Target: sensor histidine kinase from Aliarcobacter (the sequence may be one domain of it).

Target sequence: MNQNRLLENEVKKKTLKLTKLVKERELLVKEVFHRVKNNFHVITAFLWFESKKEGNKNRFIELINRIKSMSLIHEYLCSSKDLIDINLKEYIDELVKTIIQTYSISTLQINTNIEKINIEFENMMSLGIIANEIISNSIKHHPKEKAIILDINCYKKSDSVILIIVDNGLGFDENIQKTGLGLELIKDFINKLPNAKYSFYKENGTVFELSFKDINNEN

Starting binder, the first parent: SSSDDSSSSSKLKKRIEADIDILDYLIKELKKELKSLDKDDVDYKIIESFIKENKEIKDILKKIKKEL

The two are predicted to dock like this:
């Protein structure tokens, strides 16, 4: 009795201490995540005001969109829901809405056909950043005299997720490859995707194709 | 509840790693903007302060991750 009671009390005491430490850590993490959100907000606000100054507008728009795409996935991750509630269609549709609002180009039309699937949050983050960079490159290099039309398709085939972005521009431009206009960021995030393959090619405009294997087994 | 606690700690660690990755890329992009600015430019000092803030947040996240 005494030895069993002593062991039970010691386990209870250590359990209460561990519970307190876990709770304190969760509060610290919550405060840091809030600070990350505020940091994105402050930086985007600053860049937005700088973009209104003469000669700066196009300079900061791409960076603002990069930060907004990162902020959007951060907000999804900070929700009370687990990763299984993150819907690819909802995320990409909101990303596209944000891009349209930020560029504010009256002749920009982005059409989406996104399958309603759940994917791992790390893969969703990579897709969002990649899509943002591809769309930004299409807008940046588009001929001025032509309405900008992008078609975004994303679907699952077997255990692979396929993303296809098509524009109606001039087609693949060697200067995009040489200048590194977001290519570094695209390559970095493609490298984070499992078994990823991508290509650029021309069919009247530029076609970007990406495939990767999503490890979220729905078996 | 023990199984859920282990899964919860693993999810928190992955969340922290994702935020560290995001902050690293933001710092990289801000440094690119900094290189295009004159050190006397007001924007230089403001962007430099953003870089400092992001590094501080990243260091805090790394410390928390290490304790997990």
């Amino acid at each position: 009795m005494n030895q069993n009671r002593l062991l039970e009390n010691e386990v209870k005491k250590k359990t209460l201490k561990l519970t307190k430490l876990v709770k304190e850590r969760e509060l610290l993490v919550k405060e840091v995540f809030h600070r990350v959100k505020n940091n994105f907000h402050v930086i985007t606000a600053f860049l937005w005001f700088e973009s209104k100054k003469e000669g700066n507008k196009n300079r900061f728009i791409e960076l603002i969109n990069r930060i907004k795409s990162m902020s959007l996935i951060h907000e999804y991750l900070c929700s009370s829901k687990d990763l299984i509630d993150i819907n690819l269609k909802e995320y990409i549709d909101e990303l596209v809405k944000t891009i349209i609002q930020t560029y504010s180009i009256s002749t920009l039309q982005i059409n989406t056909n996104i399958e309603k699937i759940n994917i791992e949050f790390e893969n969703m983050m990579s897709l969002g950043i990649i899509a943002n960079e591809i769309i930004s490159n299409s807008i940046k290099h588009h001929p001025k005299e032509k309405a900008i039309i992008l078609d975004i398709n994303c679907y699952k085939k077997s255990d692979s997720v396929i993303l296809i972005i098509v524009d109606n521009g001039l087609g693949f431009d060697e200067n995009i490859q040489k200048t590194g206009l977001g290519l570094e960021l695209i390559k970095d995030f493609i490298n984070k995707l499992p078994n990823a393959k991508y290509s650029f090619y021309k069919e009247n405009g530029t076609v970007f194709e990406l495939s990767f294997k999503d490890i979220n087994n729905e078996n | 509840s023990s199984s859920d606690d282990s899964s919860s700690s693993s999810k928190l660690k992955k969340r922290i790693e994702a935020d560290i990755d995001i902050l690293d890329y933001l710092i990289k992009e801000l440094k690119k903007e900094l290189k295009s600015l004159d050190k006397d430019d007001v924007d230089y000092k403001i962007i430099e302060s953003f870089i400092k803030e992001n590094k501080e947040i990243k260091d805090i996240l790394k410390k928390i991750k290490k304790e997990l």

The structures, contacts and changes in binding described here are all computed by models, and no experiment has yet tested any of them.

## L12F

Problem: L12 sits on helix 1 of the binder. Would you please tell me where the L12F candidate stands relative to the parent in terms of binding the target?

Solution: Behind the parent, by prediction, so the parent stays as it is. In the parent, L12 rests against the target's V29 and F33, two hydrophobic residues. F12 gives up both and lies against the target's R25 instead. A likely reason is that the larger aromatic ring does not fit where leucine did, so a greasy contact is traded for one with a charged residue.

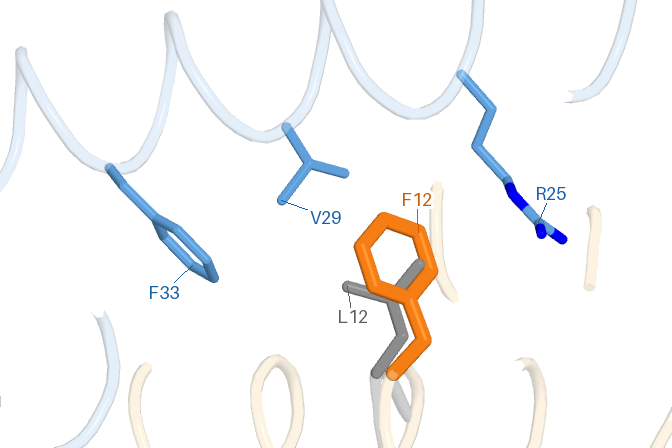
L12F on the binder, with the old side chain in gray, the new one in orange and the target's R25, V29 and F33 in blue. These views use one predicted model apiece and draw its polar contacts as dashes; the text counts only contacts that most of the models share.

## R15Y

Problem: R15 is also on the binder's helix 1. Is binding to the target worse or better with R15Y?

Solution: Worse, according to the prediction, and the edit is not kept. R15 packs against the target's F33 and L77 and hydrogen-bonds to H74. Y15 keeps L77, adds L83 and F121, and hydrogen-bonds to the backbone of L83, but loses F33 and H74. Elsewhere, the binder's K14 gains a salt bridge with the target's E120, while K11 loses its own with D82. The edit removes a positive charge, which may be what costs it.

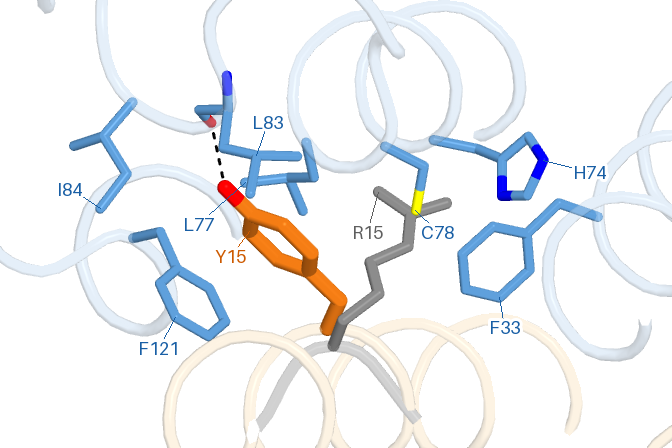
R15Y on the binder, with the target's F33, H74, L77, C78, L83, I84 and F121.

## R15L

Problem: The same helix 1 position can take a purely hydrophobic side chain. What is the net effect on binding when the parent is altered to give the R15L candidate?

Solution: A net loss in predicted binding; the parent is unchanged. L15 holds on to the target's F33 and L77 and adds L83 and F121, so it has more hydrophobic contact than R15 had. What disappears is the hydrogen bond to H74, along with the positive charge. The binder's I57 also picks up the target's V36. Extra greasy contact apparently does not make up for the lost polar, charged character.

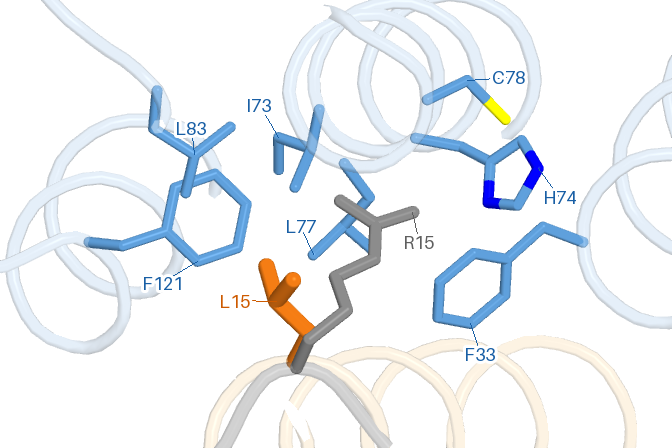
R15L on the binder, with the target's F33, I73, H74, L77, C78, L83 and F121.

## F50Y

Problem: F50 is on the binder's helix 2. Would you please tell me where the F50Y candidate stands relative to the parent in terms of binding the target?

Solution: Behind the parent in the prediction, so F50 remains. In the parent it nestles against the target's V42, I43 and F46, all hydrophobic. The model does not place Y50 reliably, so its new contacts cannot be read. Tyrosine is phenylalanine plus a polar hydroxyl, and a plausible inference is that this group is unwelcome in such greasy surroundings.

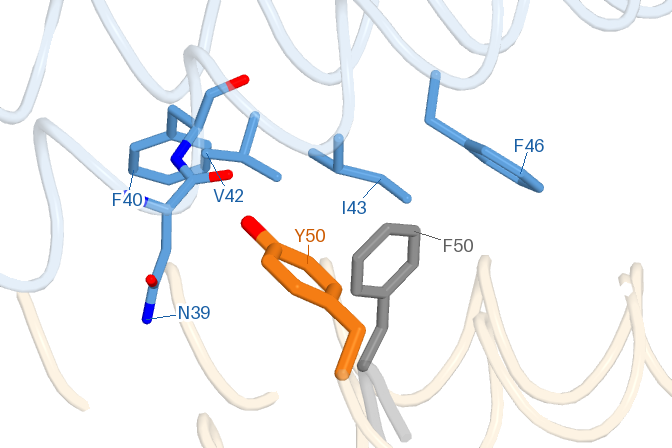
F50Y on the binder, with the target's N39, F40, V42, I43 and F46.

## L68F

Problem: L68 is the last residue of the binder, in a loop after helix 2. Is binding to the target worse or better with L68F?

Solution: Neither; predicted binding is about the same, and the parent is retained. Both L68 and F68 lie against the target's R25. Around them, the binder's D43 gains contact with the target's E50 and I64 with R25, while K11 and K28 lose their salt bridges with D82 and D188. With the local contact preserved, a near-neutral result is unsurprising.

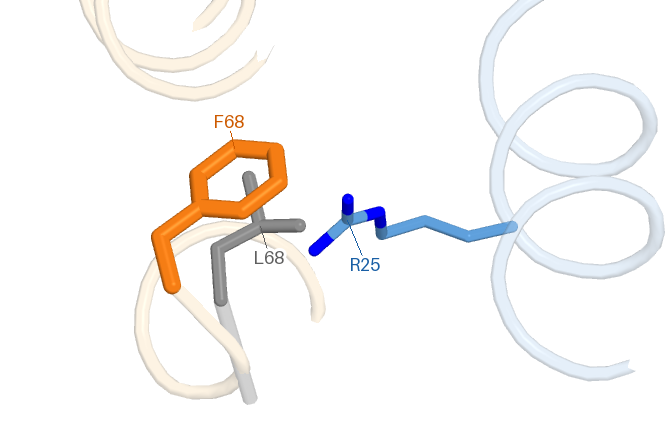
L68F on the binder, with the target's R25.

## L23F

Problem: L23 is on the binder's helix 1. What is the net effect on binding when the parent is altered to give the L23F candidate?

Solution: A net loss in binding is predicted, and the edit is dropped. L23 does little at the interface to begin with, only grazing the target's N39. F23 has no trustworthy placement in the model, so nothing can be said about what it touches. The contacts do not explain the loss; the added bulk may be poorly accommodated, but that is only a guess.

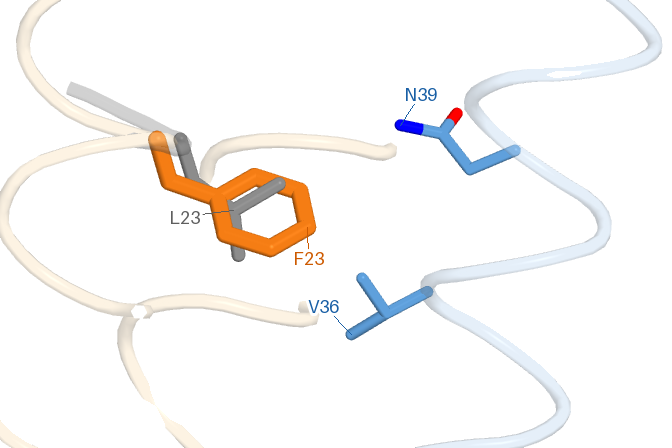
L23F on the binder, with the target's V36 and N39.

## I16V

Problem: I16 is on the binder's helix 1. Would you please tell me where the I16V candidate stands relative to the parent in terms of binding the target?

Solution: Level with the parent, as far as the prediction can tell, so I16 stays. I16 packs against the target's F33, and the smaller V16 makes only faint contact with it. Meanwhile the binder's D43 gains contact with the target's E50, and E67 gains a salt bridge with R25. Valine is still hydrophobic, only shorter, which may be why so little changes overall.

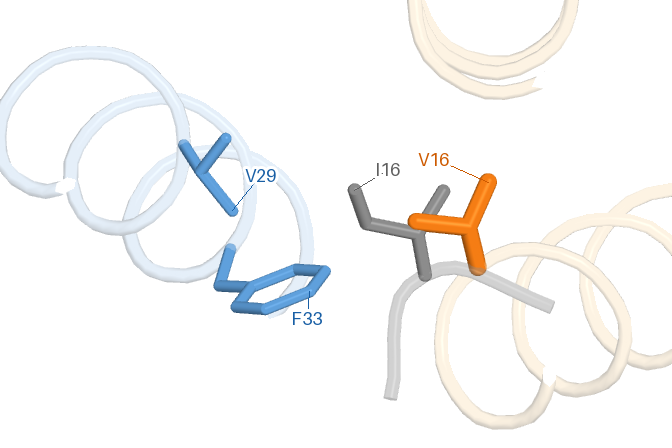
I16V on the binder, with the target's V29 and F33.

## L61I

Problem: L61 is on the binder's helix 2. Is binding to the target worse or better with L61I?

Solution: Worse, the model predicts, and L61 is retained. Both L61 and I61 pack against the target's V32, so the local contact survives. The one recorded loss is elsewhere, where the binder's L12 lets go of the target's F33. Leucine and isoleucine are equally greasy and differ only in shape, so the contacts give no firm explanation for the drop.

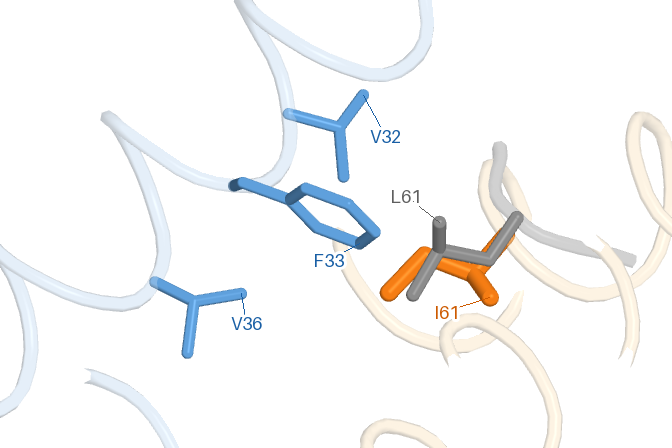
L61I on the binder, with the target's V32, F33 and V36.

## L30Y

Problem: L30 is on the binder's helix 1. What is the net effect on binding when the parent is altered to give the L30Y candidate?

Solution: A net gain in predicted binding, so the design with Y30 becomes the new parent. L30 merely skims the target's I43 and L63; Y30 packs properly against both and reaches I67 too. Elsewhere, the binder's D5 gains a hydrogen bond to T19, and L12 moves from F33 to R25 and E26, while K11 loses its salt bridge with D82. The larger aromatic side chain probably helps by covering more hydrophobic surface.

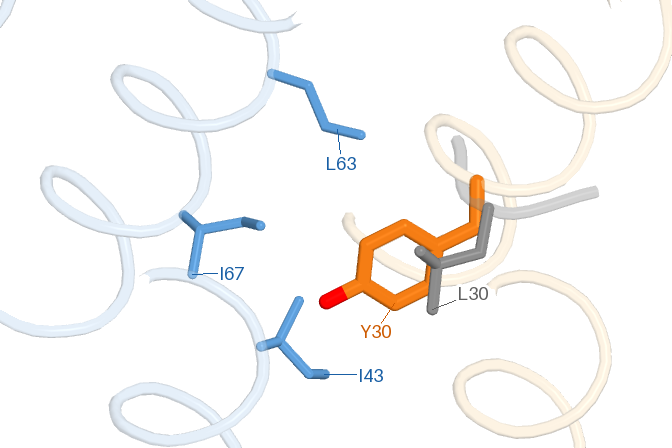
L30Y on the binder, with the target's I43, L63 and I67.

## L26F

Problem: L26 is on the binder's helix 1. Would you please tell me where the L26F candidate stands relative to the parent in terms of binding the target?

Solution: Far behind the parent, by prediction, and the edit is not carried forward. L26 packs against the target's F40, I67 and M70. The model finds no dependable position for F26, so its contacts are unknown. Since phenylalanine is just as hydrophobic in character, the likelier problem is size: the space that holds leucine may not admit a ring.

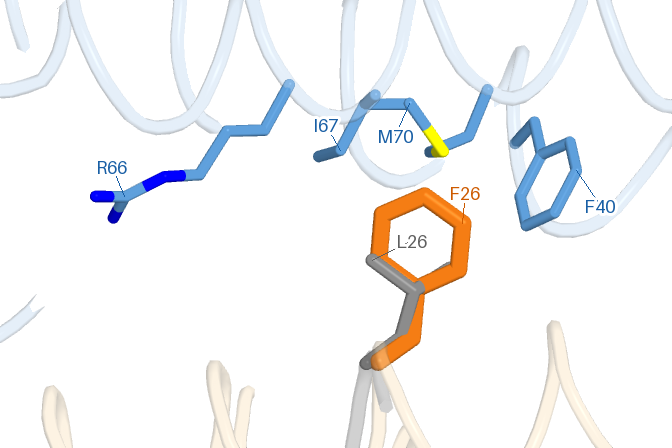
L26F on the binder, with the target's F40, R66, I67 and M70.

## I22N

Problem: I22 is on the binder's helix 1. Is binding to the target worse or better with I22N?

Solution: Much worse in the prediction, so I22 stays. It packs against the target's F40, M70, I73, H74 and M125, a largely hydrophobic group. N22 cannot be placed with confidence. Asparagine is polar, and the probable cost is that it gives up greasy contact without an evident polar partner.

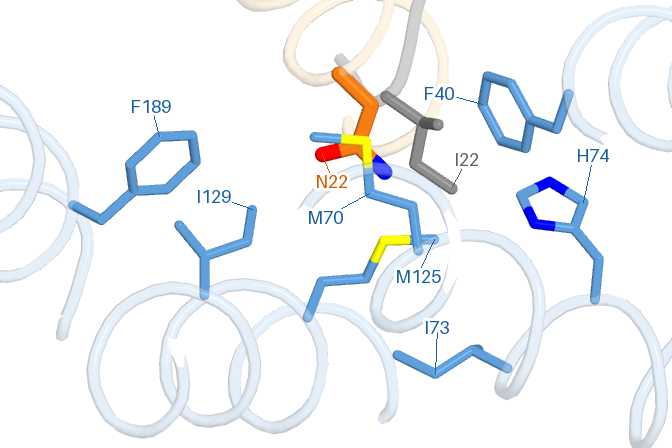
I22N on the binder, with the target's F40, M70, I73, H74, M125, I129 and F189.

## I46V

Problem: I46 is on the binder's helix 2. What is the net effect on binding when the parent is altered to give the I46V candidate?

Solution: A net gain in binding is predicted, and the design with V46 becomes the parent, keeping Y30. Both I46 and V46 pack against the target's F46. Elsewhere in the binder, the backbone of S36 gains a hydrogen bond to the target's R59, D43 gains contact with F60, and F50 gains N39 but loses F46. The edited side chain's own contact does not explain the gain, which may come from these small shifts.

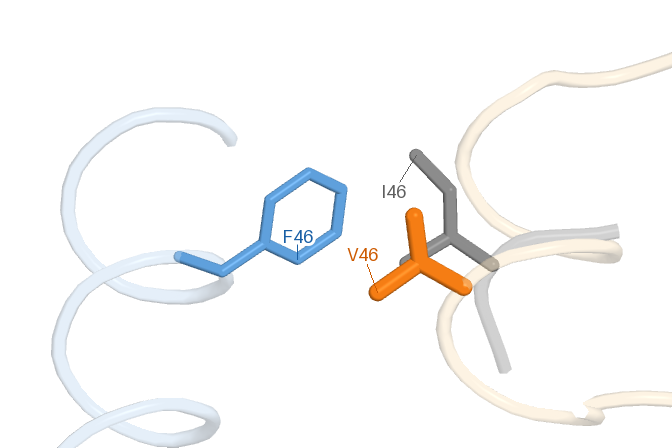
I46V on the binder, with the target's F46.

## R15K

Problem: Position 15 on the binder's helix 1 still holds arginine. Would you please tell me where the R15K candidate stands relative to the parent in terms of binding the target?

Solution: Ahead of the parent, the model predicts, so K15 joins Y30 and V46 in the new parent. In this parent, R15 packs against the target's F33, L77 and L83 and hydrogen-bonds to the backbone of L77 and K81. K15 keeps all three packing contacts and hydrogen-bonds to the backbone of S79 instead. The positive charge is preserved, which fits the result, though the contacts do not show why lysine should surpass arginine.

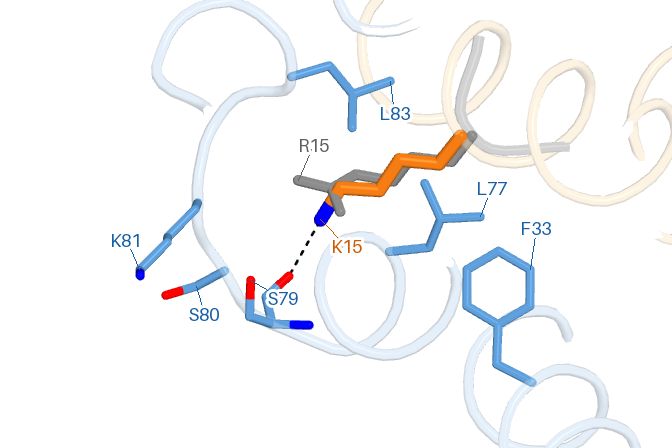
R15K on the binder, with the target's F33, L77, S79, S80, K81 and L83.

## Y25V

Problem: Y25 is on the binder's helix 1. Is binding to the target worse or better with Y25V?

Solution: Much worse, by prediction, and Y25 remains. It packs against the target's R66, M70, M125, I129, L185 and F189; V25 keeps only M70, L185 and F189. The binder's K15 switches its hydrogen bond from the backbone of S79 to that of S80, D21 gains a salt bridge with K192, and E29 gains contact with L181. These gains evidently do not compensate, probably because valine is too small to cover what tyrosine did.

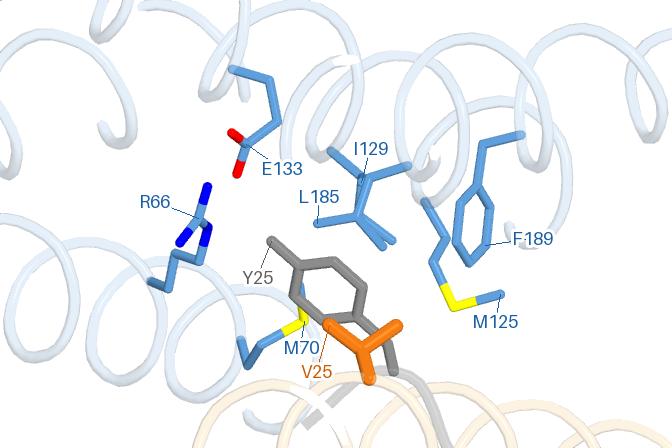
Y25V on the binder, with the target's R66, M70, M125, I129, E133, L185 and F189.

## K15Q

Problem: K15 on helix 1 can be exchanged for a polar but uncharged residue. What is the net effect on binding when the parent is altered to give the K15Q candidate?

Solution: A large net loss in predicted binding; K15 stays. Q15 keeps the target's F33 and L77 but loses L83, and its hydrogen bond moves from the backbone of S79 to that of L77. Elsewhere, the binder's L12 and L68 lose R25 and E53 loses its hydrogen bond to N39, while D21 gains a salt bridge with K192. E17 now lies near the like-charged E122. Losing the positive charge is a plausible cause.

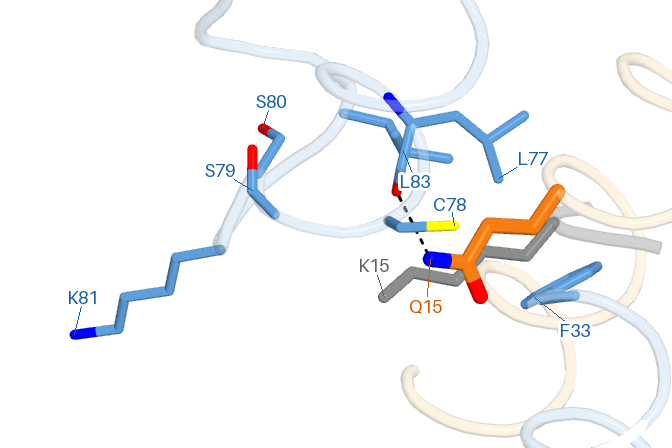
K15Q on the binder, with the target's F33, L77, C78, S79, S80, K81 and L83.

## K11L

Problem: K11 is near the start of the binder's helix 1. Would you please tell me where the K11L candidate stands relative to the parent in terms of binding the target?

Solution: Roughly level with the parent in the prediction, so K11 is kept. It packs against the target's D82 and forms a salt bridge with it. L11 gives up the salt bridge but touches K81, D82 and L83. The binder's K15 now hydrogen-bonds to the backbone of L77, C78 and S80 rather than S79, while D21 loses M125 and I22 loses F40. Broader contact may offset the lost charge pairing.

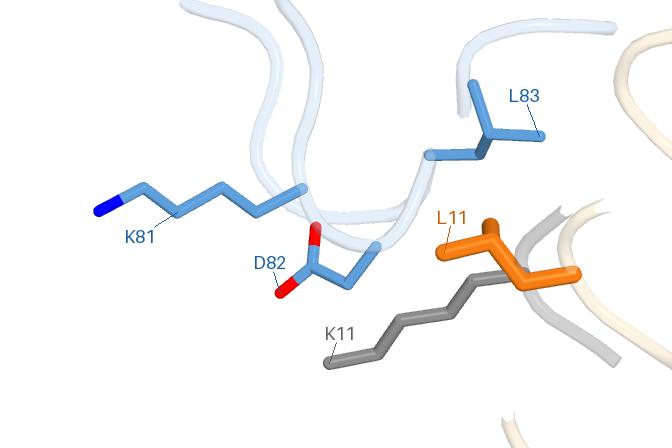
K11L on the binder, with the target's K81, D82 and L83.

## A18R

Problem: A18 is on the binder's helix 1. Is binding to the target worse or better with A18R?

Solution: Much worse, the model predicts, and A18 stays. This small residue packs against the target's L77 and F121. R18 has no reliable placement, so its contacts cannot be described. A long, charged side chain is probably a poor replacement for a small one beside hydrophobic neighbors.

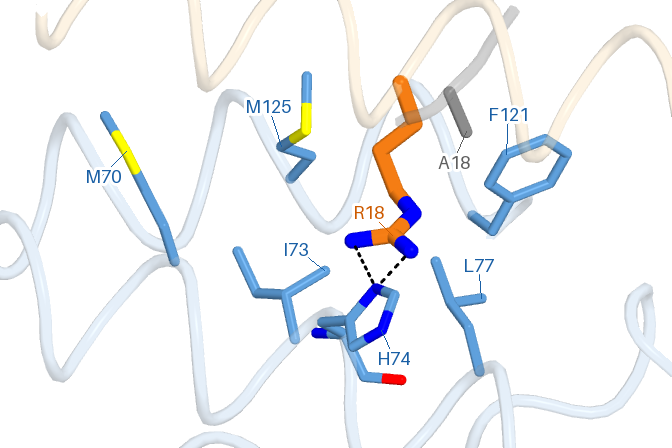
A18R on the binder, with the target's M70, I73, H74, L77, F121 and M125.

The best design overall is the parent carrying L30Y/I46V/R15K, predicted to bind far better than the starting binder.

Final binder: SSSDDSSSSSKLKKKIEADIDILDYLIKEYKKELKSLDKDDVDYKVIESFIKENKEIKDILKKIKKEL

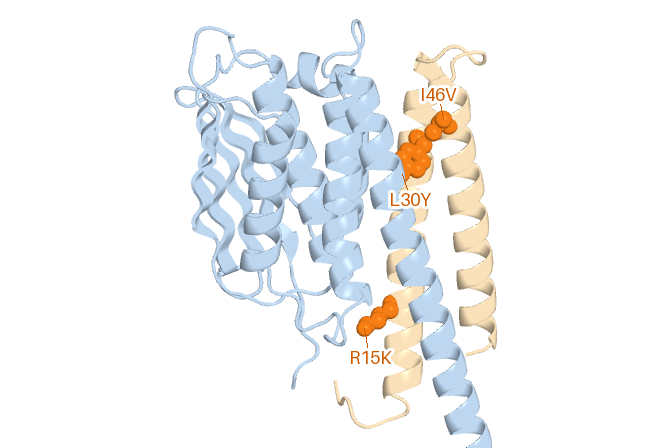
The whole final complex, with the target in pale blue, the binder in pale orange and the side chains that differ from the start as orange spheres.

## What this target wants from a binder

The predictions favor a hydrophobic stripe along helix 1. I22 and L26 face the target's F40 and M70, and the models penalize both a polar residue at 22 and a ring at 26. Position 25 needs a large side chain, since valine loses much of tyrosine's contact. Position 30 favors tyrosine over leucine, against I43, L63 and I67. Position 18 should stay small, and leucine is preferred to phenylalanine at 12.

Position 15 favors a positive charge, lysine above arginine; tyrosine, leucine and glutamine all fare worse there, even when they keep some of the packing or a hydrogen bond.

On helix 2, F50 should stay free of a hydroxyl, L61 is preferred to isoleucine, and valine is favored at 46, though the contacts leave the last two unexplained. Positions 11, 16 and 68 tolerate the single edits tried. The acidic residues E29, E33, E53, E56 and E67 pair with the target's arginines R66, R59, R35 and R25 in the final model; none was edited, so keeping them is sensible but untested even by prediction.

What to avoid, then, is polarity or unplaced bulk among the hydrophobic contacts, and loss of the positive charge at 15.